Interviewer: The target is a HicB family antitoxin from a toxin-antitoxin system: MNVKHYTYRVSWSPEDQEHIGLCAELPSLSWLASDPAQALAGIMQVVAEAVQDMQRNGEVVPSPIADKQYSGQFRVRVPPLVHRKLAIAAAEQGVSMNRFVSAKLAG

The starting binder is a nanobody: DVQLQASGGGSVQAGGSLRLSCVASQNIFIGNLFGWYRQVPGSQRERVALIQLKIKKYAGSVEGRFTISRDNAKNSIYLQMNNLKPEDSAVYYCRAKIGGGYWGQGTQVTVSS

The predicted pose of the binder on its target:
């Protein structure tokens, strides 16, 4: 498992008054440091240790999101009122539901 | 919600030792991030120690004197404080990041010269 392919994020945390390092594939893990580079190095070290521990215990290690292939097809459940609003909006613009929703998701 | 209960504070002479304990209201795991902080009135809280998995970090002012540890079976985080100095006098707080961030109630440590 290549943990260097994991998605890391470093940001300022007003709550902690430090930089926080996070990993999308292991969202329960974080690390705090006064310097953003140290926050990144720390979360990568914590993640590497966590993956080694999971492997020793026979636990399933998440695959890097960056290494996955996505078909672009997925299913979501929305409230019936939201479904109706999308259908009406797509009809008003003269496009399919797929085209309308895709444009909304792309922002 | 996670509740954290810190205890073990008290008065001690310089050079003495204290052990702080922090008990969580739900199971804690090796992967959770825990810290000990301290605050002197009129100042910002200072992070003293941080632990996640086998990784530990200390403030420079306490390195070599303080040790953070975790006992998952007791849902507890500890701070062993040795060779205490008057400048270590503060209210000590534990903090857990278990999904969200949670603070314990403080415990007073007073070190007399």
């Amino acid at each position: 498992m290549n943990v260097k392919h994991y998605t890391y994020r470093v940001s300022w945390s007003p709550e902690d008054q430090e930089h926080i390092g996070l990993c999308a594939e292991l969202p329960s893990l974080s690390w705090l440091a006064s310097d953003p580079a140290q926050a990144l190095a720390g979360i990568m070290q914590v993640v590497a240790e966590a993956v080694q521990d999971m492997q020793r215990n026979g636990e399933v290690v998440p695959s890097p999101i960056a290494d996955k292939q996505y078909s672009g097809q997925f299913r979501v459940r929305v409230p019936p009122l939201v479904h109706r609003k999308l259908a009406i909006a797509a009809a008003e613009q003269g496009v399919s539901m797929n085209r309308f929703v895709s444009a909304k998701l792309a922002g | 919600d996670v509740q954290l209960q810190a205890s073990g504070g008290g008065s001690v002479q310089a050079g003495g030792s204290l052990r702080l304990s922090c008990v969580a209201s739900q199971n804690i795991f090796i992967g959770n991030l825990f810290g000990w902080y301290r605050q002197v009135p009129g100042s910002q809280r200072e992070r003293v120690a941080l632990i996640q998995l086998k990784i530990k970090k200390y403030a420079g002012s306490v390195e070599g004197r303080f040790t953070i540890s975790r006992d998952n079976a007791k849902n507890s985080i500890y701070l062993q404080m040795n060779n205490l100095k008057p400048e270590d006098s503060a209210v000590y707080y534990c903090r857990a990041k278990i999904g969200g961030g949670y603070w314990g109630q403080g415990t007073q440590v007073t070190v007399s010269s």

Designer: Every structure and binding effect here comes from computational prediction, not laboratory measurement.

Interviewer: Is predicted binding tighter or looser after changing the binder's leucine 53 to isoleucine?

Designer: Neither, really, so the starting design remains the incumbent. Leu53, in CDR2, rests against the target's Val46, Glu49 and Ala50. Isoleucine is similarly hydrophobic, but its contacts cannot be predicted reliably.

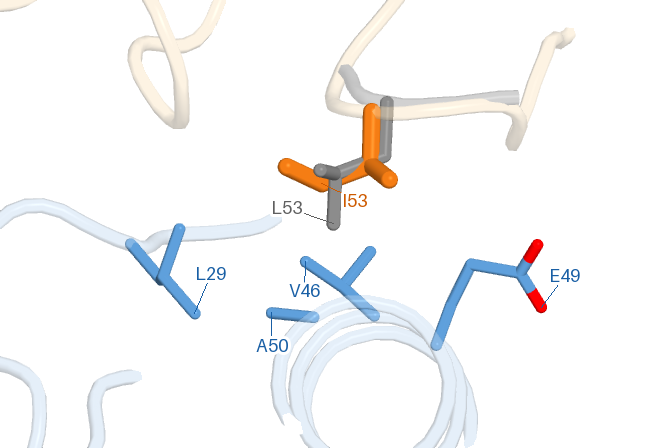
Leucine 53 to isoleucine near Val46, Glu49 and Ala50, with the old side chain gray, the new one orange and target residues blue. These views use one predicted model apiece and draw its polar contacts as dashes; the discussion ignores those that don't recur across predictions.

Interviewer: Would glutamine 52 to histidine count as affinity-maturing?

Designer: No, it erodes predicted affinity. In CDR2, Gln52 touches the target's Leu29, Trp31 and Val46 and hydrogen-bonds to its Ser30 backbone. The new design has no dependable pose, but a rigid ring may fit poorly here.

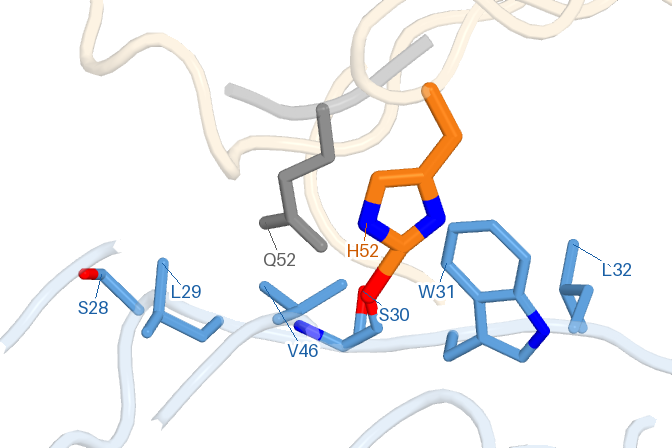
Glutamine 52 to histidine near target Leu29, Ser30, Trp31 and Val46.

Interviewer: Would leucine 50 to isoleucine be a step backward?

Designer: Yes, modelled binding worsens. Leu50, also in CDR2, lies against the target's Trp31 and Leu32. Branching closer to the backbone may spoil that fit, though isoleucine's placement is uncertain.

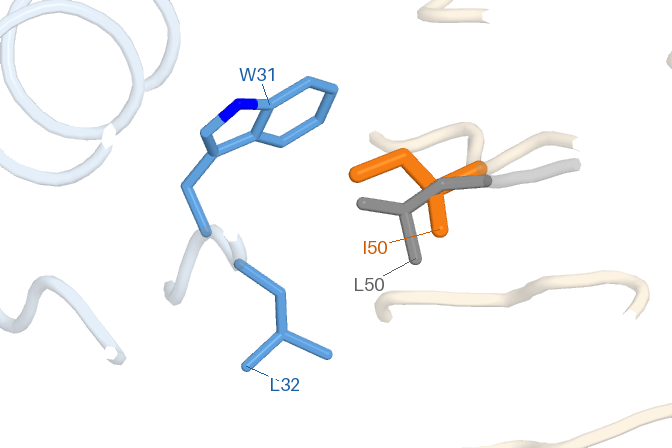
Leucine 50 to isoleucine beside target Trp31 and Leu32.

Interviewer: What happens to binding with arginine 95 to proline?

Designer: It is predicted to go down. Arg95, in CDR3, forms salt bridges with the target's Glu15 and Asp16. No clear pose emerges with proline, which lacks the charge and may also distort the backbone.

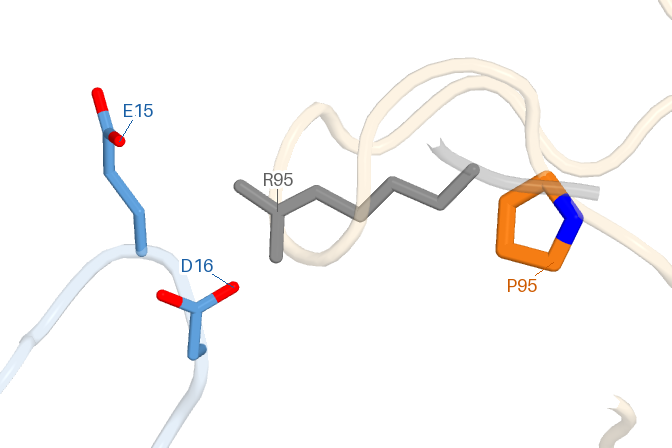
Arginine 95 to proline beside target Glu15 and Asp16.

Interviewer: Does leucine 33 to glutamine enhance binding?

Designer: No, it reduces predicted binding. Leu33, in CDR1, sits against the target's Ser30, Trp31 and Leu32. Glutamine's contacts are unresolved, but its polar amide may be a poor substitute on this largely hydrophobic patch.

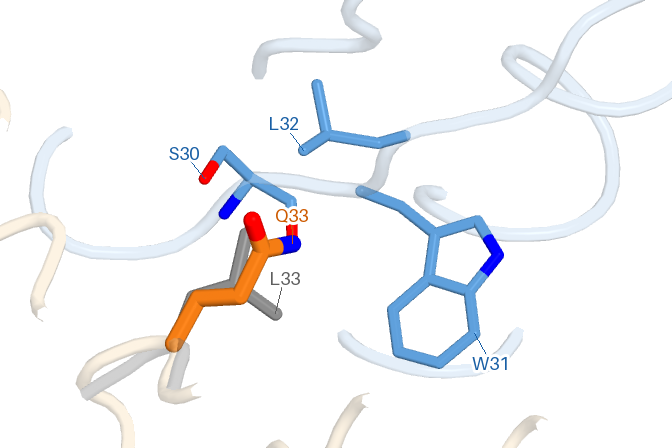
Leucine 33 to glutamine, overlaid on the earlier pose, near target Ser30, Trp31 and Leu32.

Interviewer: Tighter or looser after arginine 95 to tyrosine?

Designer: Looser, by prediction, and with no trustworthy pose. Tyrosine avoids proline's backbone constraint but cannot form salt bridges with the target's Glu15 and Asp16 either, suggesting that the charge matters.

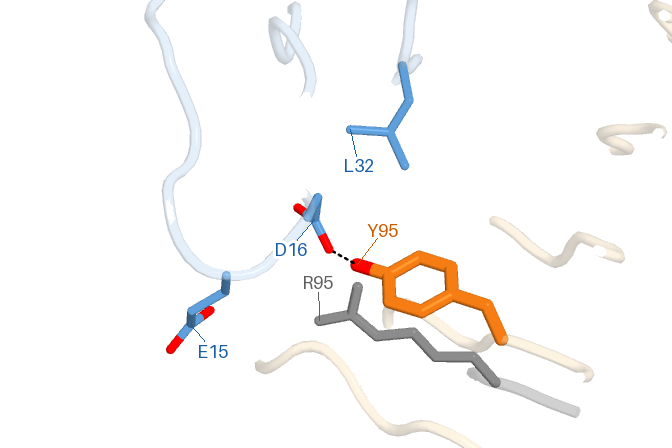
Arginine 95 to tyrosine near target Glu15, Asp16 and Leu32.

Interviewer: Would glycine 101 to alanine mature affinity?

Designer: No, computed affinity stays flat, and glycine is kept. This CDR3 residue only grazes the target's Glu15, so an extra methyl may matter little, though its position is uncertain.

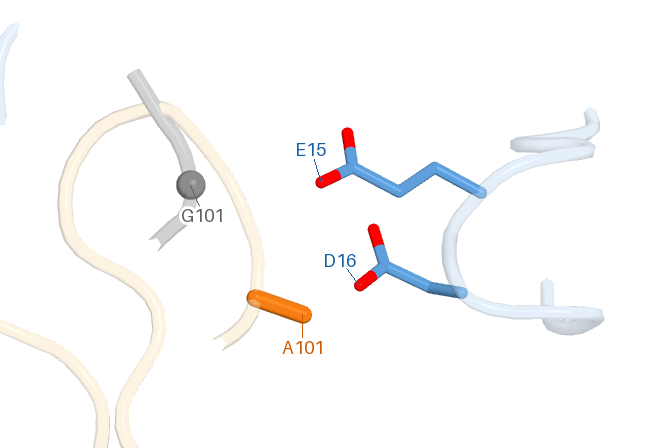
Glycine 101 to alanine near target Glu15 and Asp16.

Interviewer: Would lysine 97 to asparagine set the binder back?

Designer: Yes, predicted binding worsens. Lys97, in CDR3, makes a salt bridge with the target's Asp16. The new pose is unreliable, but shorter, neutral asparagine presumably forfeits that attraction.

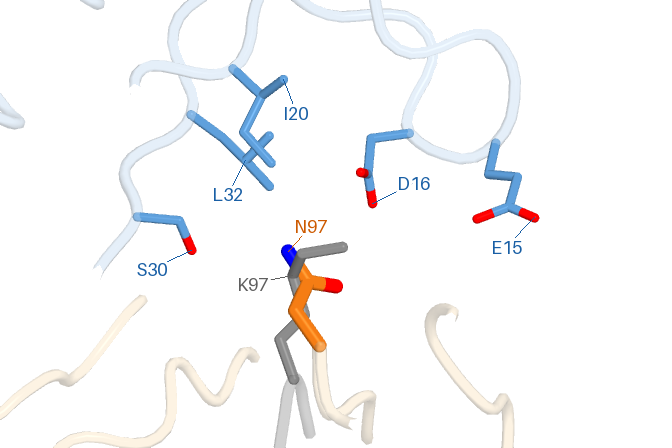
Lysine 97 to asparagine near target Glu15, Asp16 and Ile20.

Interviewer: What happens to binding with leucine 33 to arginine?

Designer: It is expected to stay put, so the incumbent stands. The pose shifts, and of leucine's target contacts, arginine keeps only Leu32. Binder Leu50 leaves target Trp31 and Leu32, and binder Leu53 leaves target Ala50. Perhaps in compensation, binder Ile30 meets target Asp53, and binder Asn32 hydrogen-bonds to target Ser28.

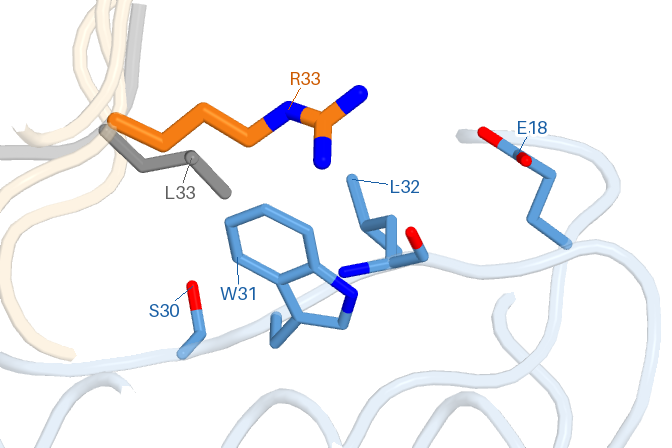
Leucine 33 to arginine near target Glu18, Ser30, Trp31 and Leu32.

Interviewer: Does lysine 54 to serine enhance binding?

Designer: Yes, it enhances predicted binding, and this design becomes the incumbent. In CDR2, Lys54 forms a salt bridge with the target's Glu49 but lies near its positively charged Arg56. Serine hydrogen-bonds to Glu49 through both backbone and side chain, plausibly keeping that partner while relieving repulsion. Binder Gly101 also gains a backbone hydrogen bond to target Glu15.

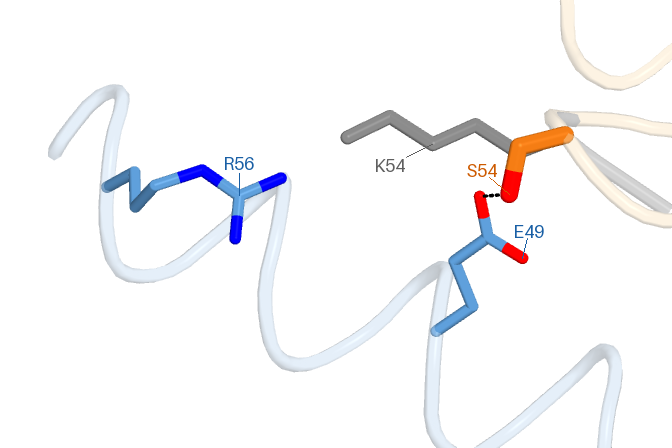
Lysine 54 to serine beside target Glu49 and Arg56.

Interviewer: With Ser54 in place, tighter or looser after leucine 50 to isoleucine?

Designer: Far looser in the prediction, with no settled pose. Isoleucine now falls short in two backgrounds, suggesting that packing against the target's Trp31 and Leu32 depends on shape as well as hydrophobicity.

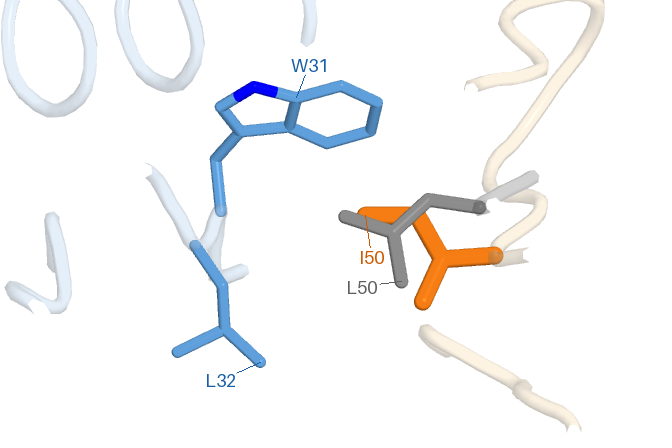
Leucine 50 to isoleucine next to target Trp31 and Leu32.

Interviewer: Would lysine 97 to leucine be affinity-maturing?

Designer: No, modelled affinity erodes. Lys97 both touches the target's Asp16 and pairs with its charge. Leucine cannot be placed reliably, but losses with both polar and hydrophobic neutral replacements point to the missing charge.

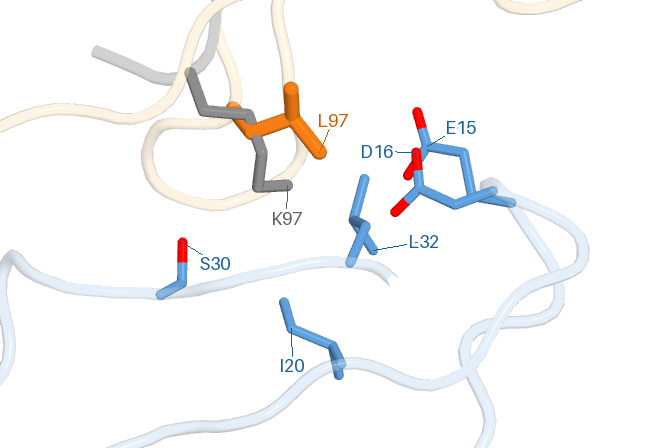
Lysine 97 to leucine near target Glu15, Asp16 and Ile20.

Interviewer: Would glycine 31 to tyrosine be a step backward?

Designer: No, the prediction is more like standing still, so glycine stays. In CDR1, Gly31 skims the target's Ser28 and Leu29, whereas tyrosine leans on its Leu29 and Ala50 and hydrogen-bonds to its Asp53. Elsewhere some packing is added, while binder Gly101 loses its hydrogen bond. The contacts don't clearly explain the tie.

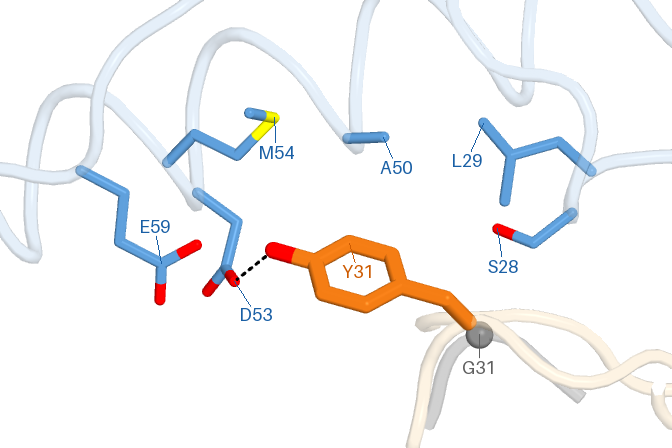
Glycine 31 to tyrosine near target Leu29, Ala50 and Asp53.

Interviewer: What happens to binding with glutamine 52 to alanine?

Designer: It is predicted to rise sharply, and Ala52 joins Ser54 in the incumbent. Going into this change, Gln52 touches the target's Trp31 and Val46 but no longer hydrogen-bonds to its Ser30. Alanine keeps both contacts, perhaps fitting better without a bulky polar group. Binder Leu33 gains packing with target Ser30, and binder Arg95 with target Glu15, while binder Gly101 loses its hydrogen bond.

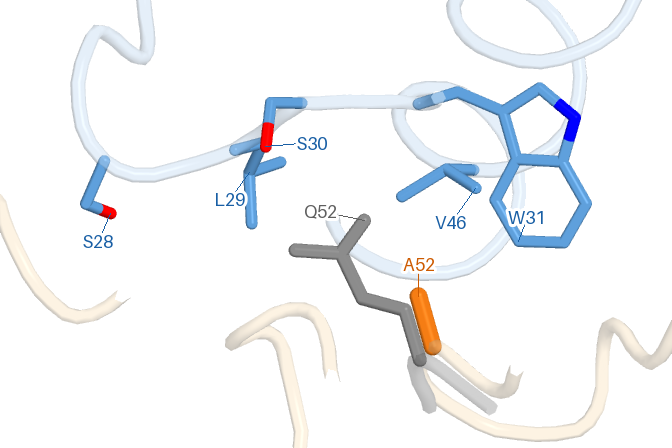
Glutamine 52 to alanine near target Ser30, Trp31 and Val46.

Interviewer: Does leucine 33 to tryptophan enhance binding?

Designer: No, it greatly reduces predicted binding. The large, rigid ring may not fit where leucine meets the target's Ser30, Trp31 and Leu32, though there is no reliable pose to confirm that.

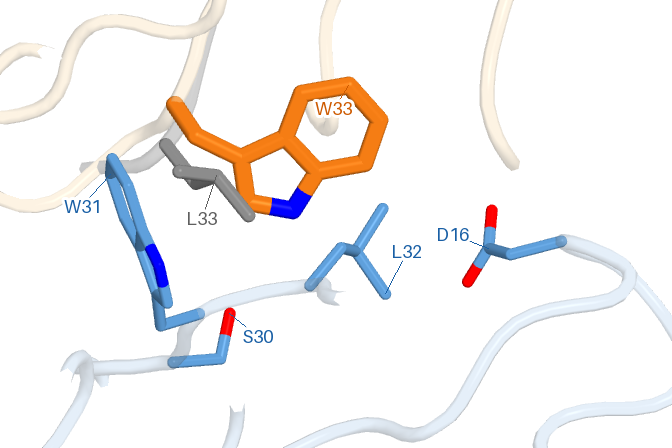
Leucine 33 to tryptophan near target Ser30, Trp31 and Leu32.

Interviewer: Tighter or looser after leucine 53 to methionine?

Designer: Tighter, as modelled, so Met53 enters the incumbent. It keeps leucine's contacts with the target's Val46, Glu49 and Ala50 and adds Asp53, probably because the longer, flexible chain reaches farther along that helix. Binder Asn32 also gains a hydrogen bond to target Ser28.

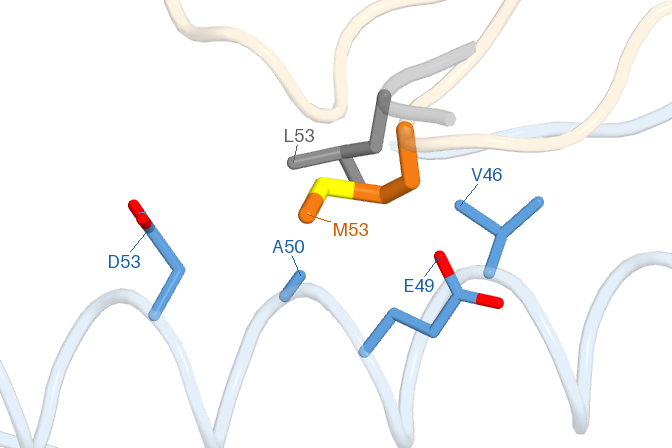
Leucine 53 to methionine beside target Val46, Glu49, Ala50 and Asp53.

Interviewer: Would lysine 56 to tyrosine mature affinity?

Designer: No, predicted affinity stays flat, and lysine remains. Either residue at this CDR2 position only brushes the target's Trp31, which may explain the indifference.

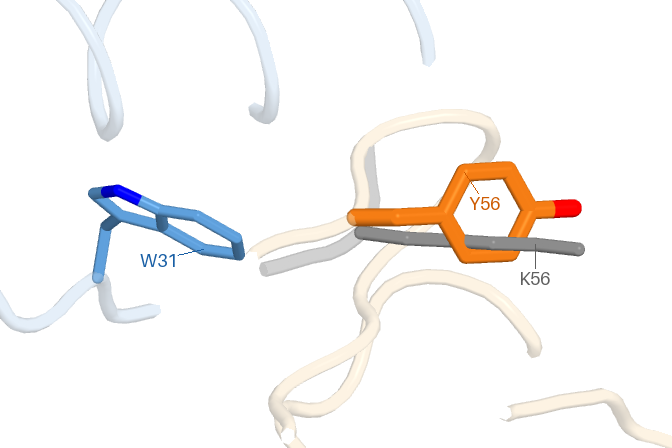
Lysine 56 to tyrosine near target Trp31.

Interviewer: Would glycine 99 to threonine be a step backward?

Designer: No, computed binding stands still, and the incumbent holds. In CDR3, Gly99 hardly reaches the target's Pro27 and Ser28, and threonine only grazes Ser28. Binder Lys97 gains a salt bridge to target Glu15 and contact with target Ile20, without evident benefit.

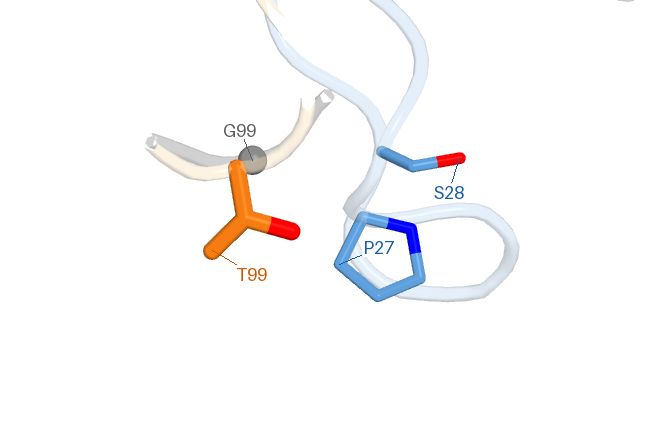
Glycine 99 to threonine near target Pro27 and Ser28.

Interviewer: Which design comes out best overall?

Designer: The one combining lysine 54 to serine, glutamine 52 to alanine and leucine 53 to methionine. It is predicted to bind far better than the starting design, with moderate confidence in its interface.

Its sequence is: DVQLQASGGGSVQAGGSLRLSCVASQNIFIGNLFGWYRQVPGSQRERVALIAMSIKKYAGSVEGRFTISRDNAKNSIYLQMNNLKPEDSAVYYCRAKIGGGYWGQGTQVTVSS

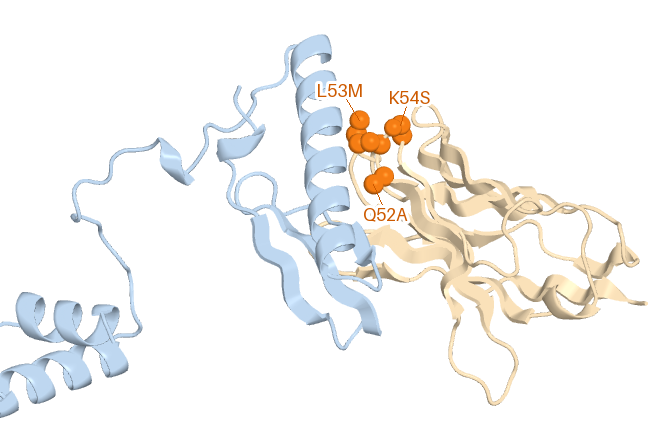
The final complex, target pale blue and binder pale orange, with Ala52, Met53 and Ser54 side chains as orange spheres.

Interviewer: What does this target want from a binder?

Designer: The predictions favor well-fitted hydrophobic side chains around the target's Trp31, Leu32 and Val46: leucines at binder positions 33 and 50, and a small alanine at 52. Along the target's helix, they favor flexible methionine at binder position 53 and neutral, hydrogen-bonding serine at 54. The target's acidic Glu15 and Asp16 appear to need positive partners at binder positions 95 and 97. The binder's Ile55 and Lys57 also contact target Trp31, and its framework Arg47 pairs with target Glu18, though no change tests those three.

In the binder, the predictions argue against isoleucine at 50, histidine at 52, glutamine or tryptophan at 33, and neutral residues at 95 or 97. Positive charge near the target's Arg56 is probably best avoided too. The changes at the binder's fringe, positions 31, 56, 99 and 101, bring no predicted gain, even when they add contacts.